The target is the circadian clock protein KaiB from an unclassified Synechococcus.

Target sequence: MTETVQRHWQLTLYVKRGSLRSSQAITTIRRICTTDLAGRVELRVVDIELHPEALEQDHILAIPTLVKRLPKPLRRIVGDLTKEDVVRAALDITPIENLLSEEDDFLNQAIE

Starting minibinder sequence: MLIIDEEELKKLSKKAQKRFEKMQEEQIKEQIELIKKGEYNDEIYERVYKLFSDFLEKELKKVKQ

A model of the two together, with the target as the first chain:
């Protein structure tokens, strides 16, 4: 096992197929997963007409909803899921910030 | 945009957390029935969005005072 574990996202998108709001959400979330999160995300898309019990099991208040299960904390994201910048923030996607924080700490402490 | 964050919910009073959970259970049961009847629509979506957005905005403001 490598000494660095890549951060992993677990997302579930709850939709009603045939709904424009849900179709737009699917397009946007897939794009974020294939660009910002490529190789480090598991995305499930759940059709609530096929699985209405999922609303109770997962506490889904409105359709569509995006649930971020990992990284913690768990977030249920409701609203205009086509606003990519807001969705990225809600998903904790900050790759440049992570690089700066990790590199600065180690370089300052490693002088001999 | 309405973001329901499990750690932010824990900051609410225990009374507010119980009210949130009860509201949540009631709305979910109603929505399941509407979905089974084919009656779920955008008006229901907007009403539920506003209901929870208003509740959380009000209750989280009390904690931040």

All structures and effects described here are computed from a structural model, so they are plausible predictions that no measurement has verified.

The I3K+E6K mutation is predicted to severely compromise affinity for the target. I3, in the binder's N-terminal strand, rests against target R75 and A90. K3 still reaches both, but it brings a positive charge close to that of R75. E6, at the start of the binder's first helix, touches target L74 and forms a backbone hydrogen bond with it, whereas K6 makes no lasting contact. Charge repulsion and the lost bond are both plausible causes, and this mutant cannot separate them.

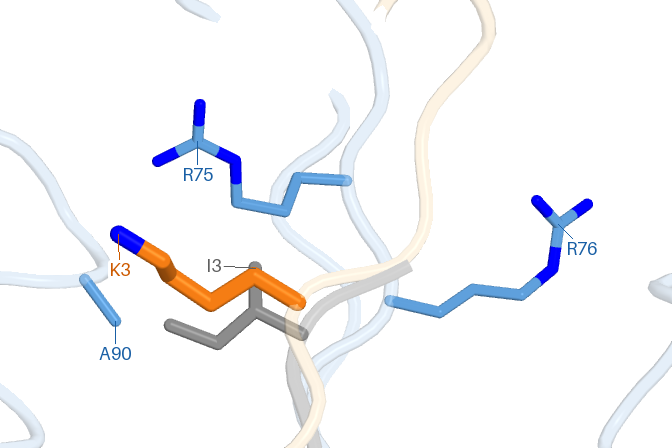
The I3K change near target R75, R76 and A90, with the old side chain in gray, the new one in orange and target residues in blue. The close-ups each come from a single predicted structure, whose polar contacts are dashed; the text counts only contacts that most of the models share.

If D5W+I35H is applied to the binder, predicted binding goes down sharply. Binder D5 lies against target P73 and forms a salt bridge with R75. W5 instead meets target L61, R76 and V78, and its backbone bonds to R76. Binder L2 also loses its backbone bond to V78, suggesting that the strand has slipped along its partner. In the binder's second helix, I35 touches target I48, E49, L55 and I63, of which the more polar H35 keeps only I48.

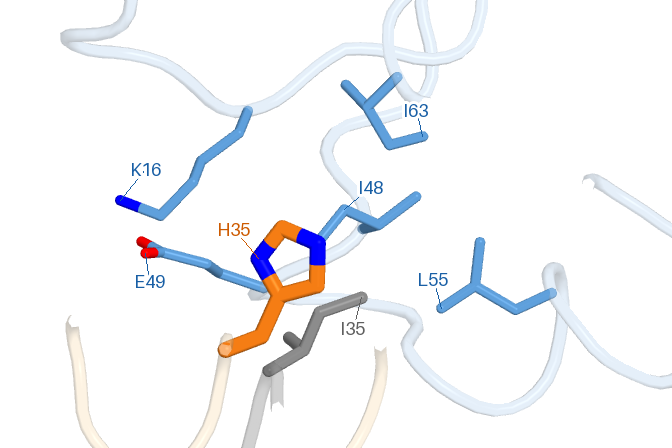
The I35H change with target K16, I48, E49, L55 and I63.

The binder is changed by D5Y alone, and a large impairment of binding is predicted. Like W5, Y5 gives up the salt bridge with target R75 and moves to L61, R76 and V78, while the binder's first two residues shift in the same way as before. An aromatic residue here is thus enough to disturb the strand. The small, acidic D5 probably helps hold it in register by pairing with R75.

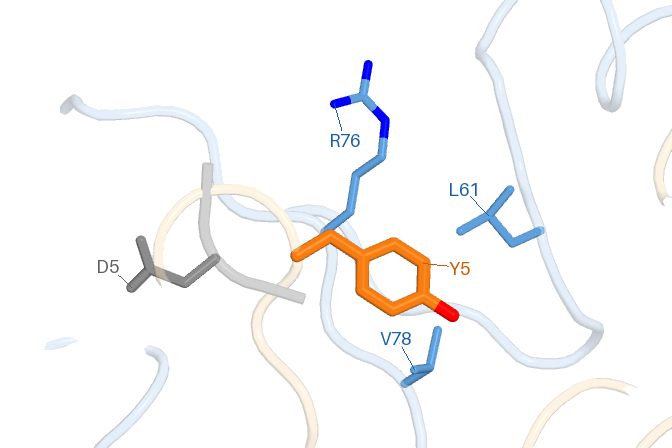
The D5Y change with target L61, R76 and V78, with the old binder superimposed on the new pose.

The I3V mutation is expected to spare affinity for the target. V3 stays against target R75 and trades the contact with A90 for one with I77. Valine is shorter than isoleucine, but both are hydrophobic and branched at the beta carbon, a shape that suits a strand. With no gain, the starting binder remains the best design so far.

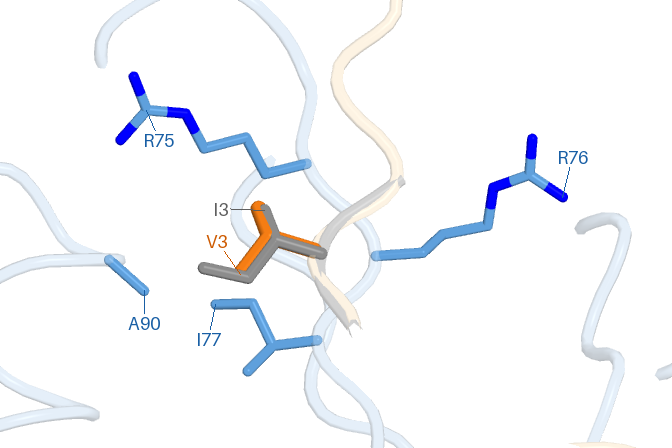
The I3V change with target R75, R76, I77 and A90.

If D42E+Y45G is applied, modelled binding stays flat. Both positions lie in the binder's third helix. The longer E42 keeps the salt bridge that D42 makes with target R21 and adds hydrogen bonds to S19 and R21. Y45 spreads over target R21, A62, I63 and V78 and bonds to the backbone of G79, while G45 only grazes A62. Elsewhere, binder Q27 and Q31 gain bonds to the backbone of target L61 and I60, respectively. These additions may offset the missing ring, but neither change is kept.

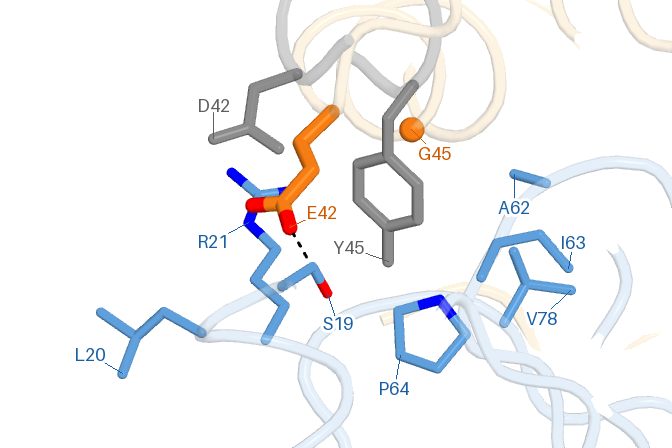
The D42E+Y45G changes with target S19, R21, A62, I63 and V78.

The binder is changed by L2F+I3L, and the prediction is a severe impairment of binding. The local contacts do little to explain it. F2 keeps the backbone bond and contact of L2 with target V78, and L3 keeps R75 and A90 while adding I77. Farther away, binder E6 lets go of target L74, and binder Y45 of V78. Replacing these side chains may subtly alter how the whole strand sits, though neither change can be singled out.

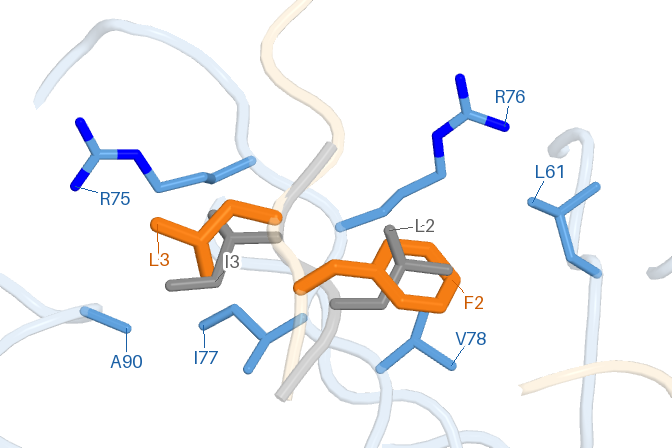
The L2F+I3L changes with target R75, I77, V78 and A90.

The E6K mutation by itself is predicted to compromise affinity heavily. Again K6 loses both the contact and the backbone bond with target L74. Neighbors loosen too: binder L2, I4 and E7 lose their packing with target V78, R76 and P73, respectively. This charge reversal could account for the I3K+E6K result on its own, so the cost of I3K remains unknown.

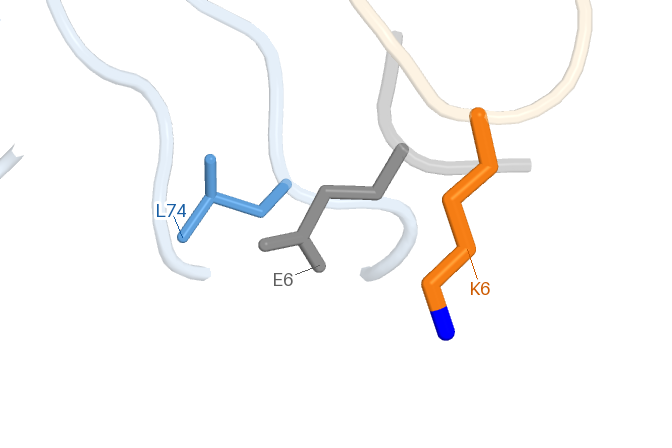
The E6K change beside target L74.

If E6I is applied, predicted binding goes down, though less steeply than with lysine. I6 retains the backbone bond and contact with target L74, so the contacts alone do not explain the drop. The order of preference, acidic over neutral over basic, suggests that negative charge is useful near the target's R75 and R76, even though E6 forms no salt bridge. Glutamate also suits the first turn of a helix.

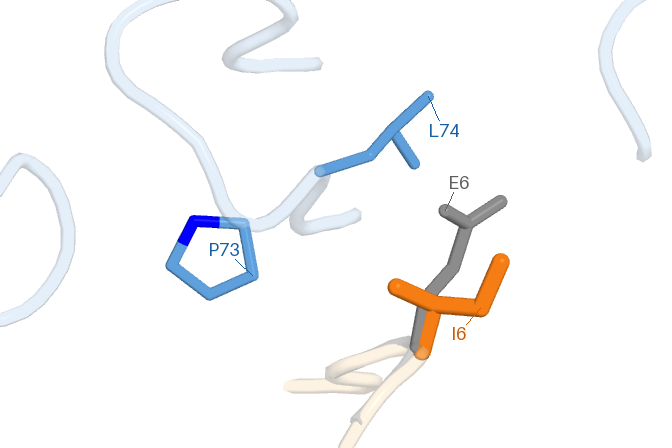
The E6I change with target P73 and L74.

The binder is changed by I4Y+I28W, and impaired binding is the expected result. In the strand, Y4 reproduces the contacts of I4 with target L61 and R76, including the backbone bond. In the second helix, I28 nestles among target L55, E56, H59 and L61. W28 bonds to the backbone of L55 and I60 but no longer touches L61. Nearby, binder Q24 loses its contact with target H59 and its hydrogen bond to R76. The large ring may crowd this site, although Y4 could share the blame.

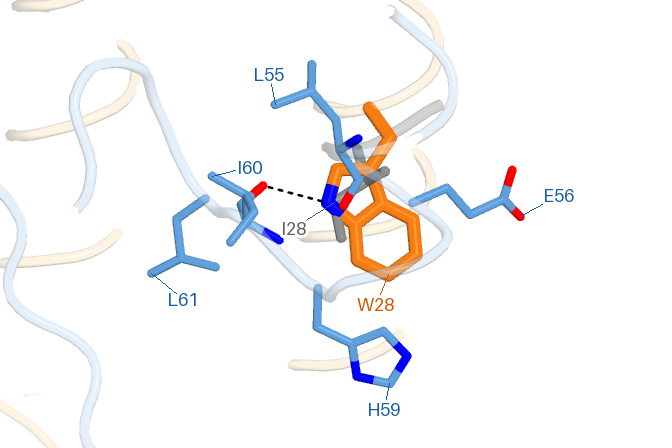
The I28W change with target L55, E56, H59, I60 and L61.

The I28Y mutation is predicted to greatly compromise affinity for the target. Y28 stays against target L55 and E56 and gains a hydrogen bond to E56, but it leaves H59 and L61. Binder Q24 loses the same interactions as it does with W28. Both aromatic replacements therefore exchange contact with L61 for polar bonds, which suggests that the compact fit of isoleucine is worth more here.

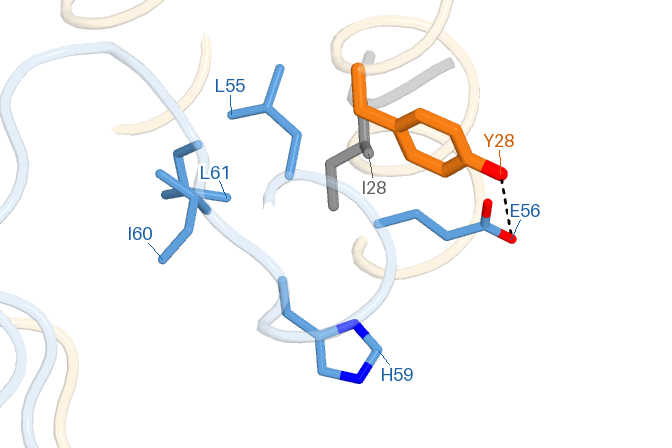
The I28Y change with target L55, E56, H59, I60 and L61.

If V48N is applied to the binder, predicted binding goes up. V48, in the third helix, makes only a nonpolar contact with target L61, whereas N48 forms a hydrogen bond to that residue's backbone. L61 lies in a loop, where backbone groups are often free to accept a partner, and a short amide is well suited to supply one. Binder Q31 meanwhile moves its own bond from the backbone of L61 to that of I60. Better pairing of this loop probably explains the gain, and the V48N mutant becomes the best design so far.

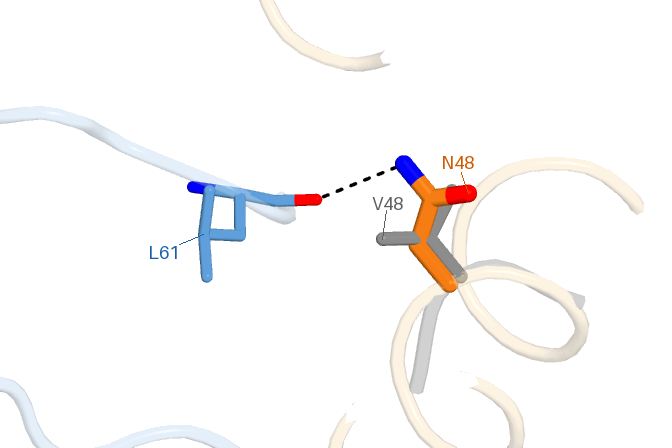
The V48N change beside target L61.

The best design so far is changed by I4V+K36N, with no net effect predicted for binding. V4 preserves the contact and backbone bond of I4 with target R76, as might be expected of another beta-branched residue. K36, in the second helix, has no persistent partner, and N36 only brushes target P52. Little is altered at either site, and these changes are not carried forward.

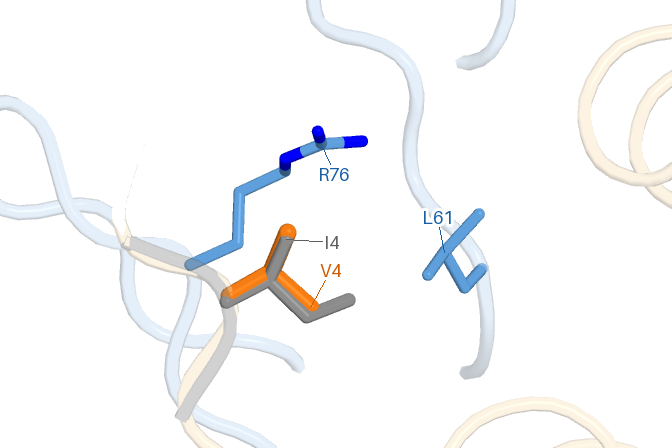
The I4V change with target L61 and R76.

The Y45S mutation is expected to compromise affinity severely. In the best design so far, Y45 covers target R21, A62, I63, P64 and V78 and bonds to the backbone of G79. S45 makes only a glancing contact with I63, and the binder adopts a different pose. The ring appears to steady the binder in this design. Its removal is tolerated in the earlier D42E+Y45G mutant, but that one has E42 and V48, so the need for it may depend on its neighbors.

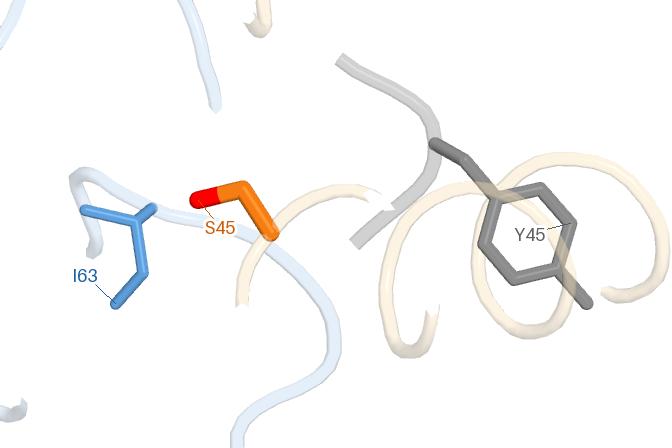
The Y45S change near target I63, with the old binder superimposed on the new pose.

If D42E alone is applied to the best design so far, computed binding stays flat. E42 forms the same salt bridge with target R21 as D42 does, without the extra hydrogen bonds seen alongside G45. The long, flexible arginine can apparently meet an acid of either length. The design retains D42 after this comparison.

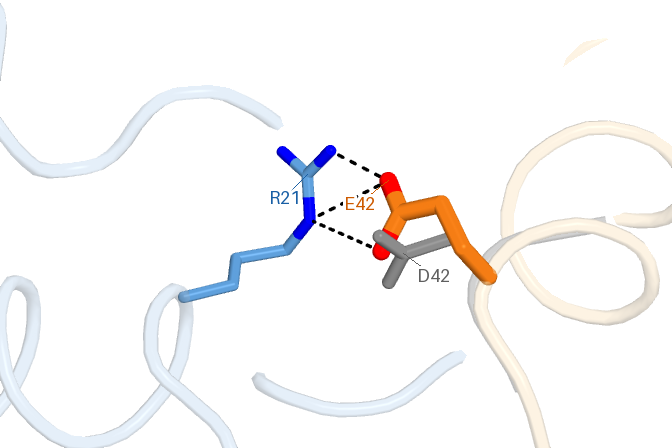
The D42E change beside target R21.

The binder is changed by I35N+Y49A, and the model predicts a major impairment of binding. I35 lies against target I48 and E49, while the polar N35 touches L55 instead. Y49, in the third helix, covers target V78 and G79, and A49 is too short to maintain either contact. Binder I28 also loses target L55. Each change removes hydrophobic surface from a different part of the interface, and their shares of the loss are unresolved.

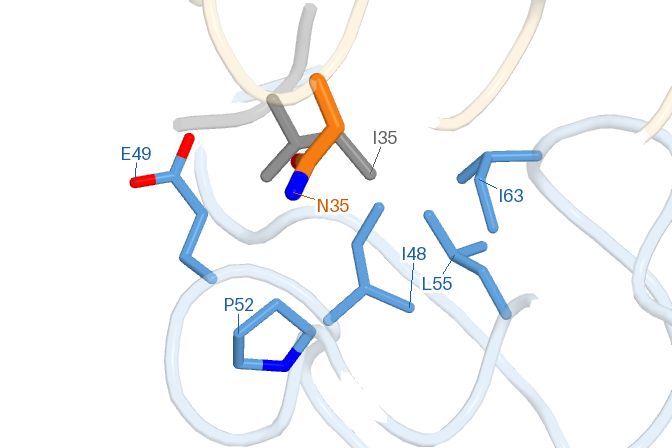
The I35N change with target I48, E49, P52, L55 and I63.

The M1Y+E7R mutation is predicted to strongly compromise affinity for the target. At the tip of the binder's strand, M1 touches target I77 and V86, and Y1 keeps only V86. R7, in the first helix, touches target P73 just as E7 does, but it reverses the charge. A poorly fitting ring could be responsible, as could added positive charge near the target's arginines, which would echo E6K.

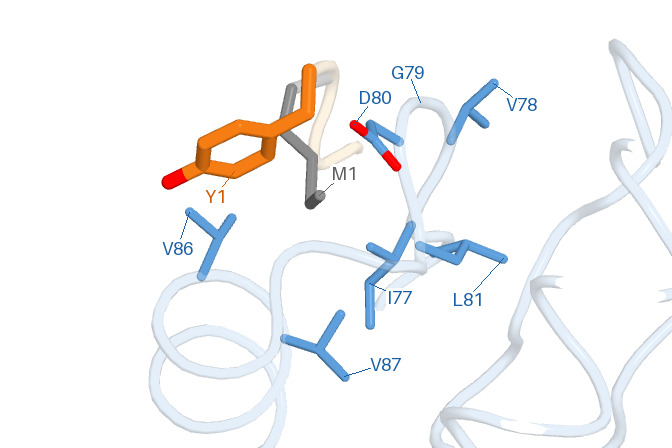
The M1Y change with target I77, D80, V86 and V87.

If M1P+D42E is applied, predicted binding goes up. P1 keeps the contacts of M1 with target I77 and V86 and adds K83, while binder I3 shifts from target R75 to I77. E42 preserves the salt bridge with target R21. Because D42E alone is neutral in the same design, proline is the likely source of the gain, perhaps because its compact, rigid ring settles the end of the strand. Both changes join V48N in the best design so far.

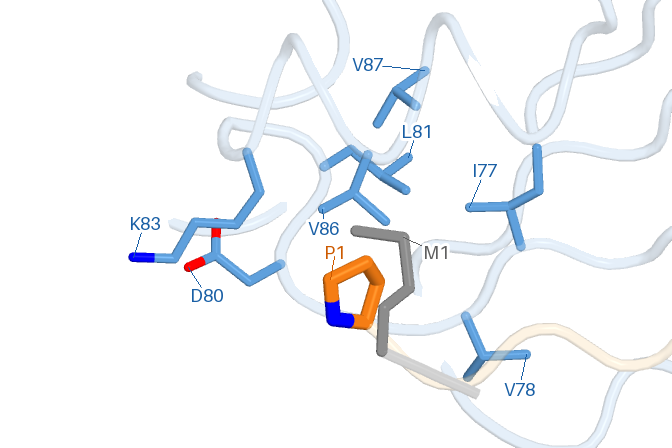
The M1P change with target I77, K83, V86 and V87.

The binder is changed by Y40I+F52V, and binding is predicted to be impaired. Y40, in the loop between the second and third helices, touches target K16 and I63 and bonds to the backbone of I63. I40 has no hydroxyl and keeps only K16. In the third helix, V52 still touches target L61, as the larger F52 does. Binder I32 and K36 also lose hold of target P52. Losing the link to I63 is a plausible cause, but the smaller residue at 52 may contribute, and neither change is kept.

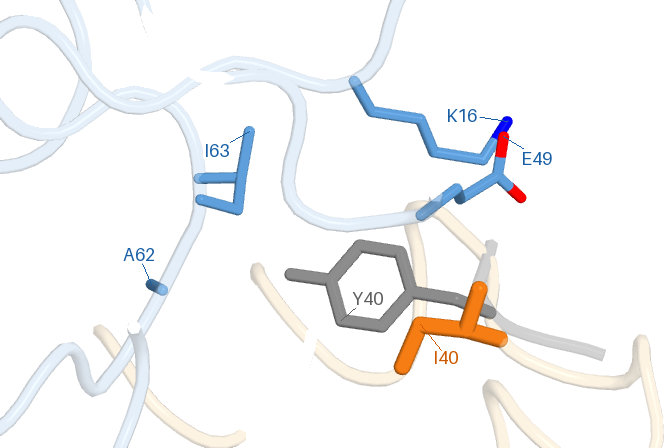
The Y40I change with target K16, E49, A62 and I63.

The best design overall carries M1P+D42E+V48N. It is predicted to bind much better than the starting binder, and its modelled interface is a confident one.

Final sequence: PLIIDEEELKKLSKKAQKRFEKMQEEQIKEQIELIKKGEYNEEIYERNYKLFSDFLEKELKKVKQ

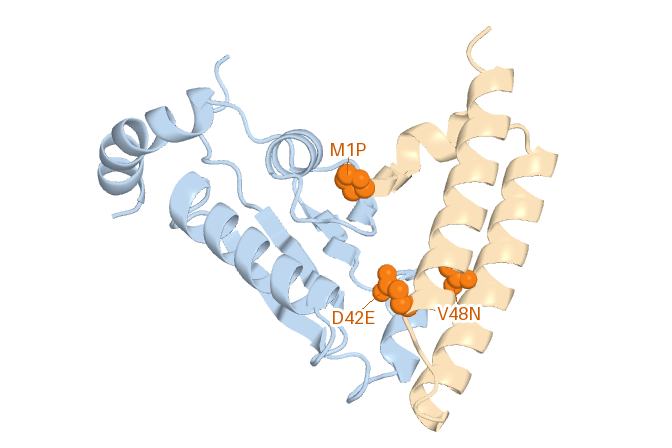
The final complex, with the target in pale blue, the binder in pale orange and the side chains at the M1P, D42E and V48N changes as orange spheres.

For this target, the predictions favor a binder strand held in register by backbone bonds from L2, I4 and E6 to target V78, R76 and L74. They favor proline at binder position 1, beta-branched hydrophobic residues at 3 and 4, and acids at 5 and 6, with D5 pairing with target R75. Aromatic residues at 5 and lysine or isoleucine at 6 are best avoided. Aromatics at 1, 2 and 4 and arginine at 7 are also suspect, though they appear only in combinations.

Along the target's surface from I48 to I63, the predictions favor isoleucine rather than an aromatic ring at binder position 28, and probably a hydrophobic residue at 35. The backbone of the target's loop invites polar partners: binder Q31 and N48 supply them at I60 and L61, and Y40 at I63. Binder position 42 can be either aspartate or glutamate, facing target R21. The rings of binder Y45, Y49 and F52 cover target A62, I63, V78, G79 and L61 and are safest left in place, with the most direct evidence, in the N48 design, for Y45.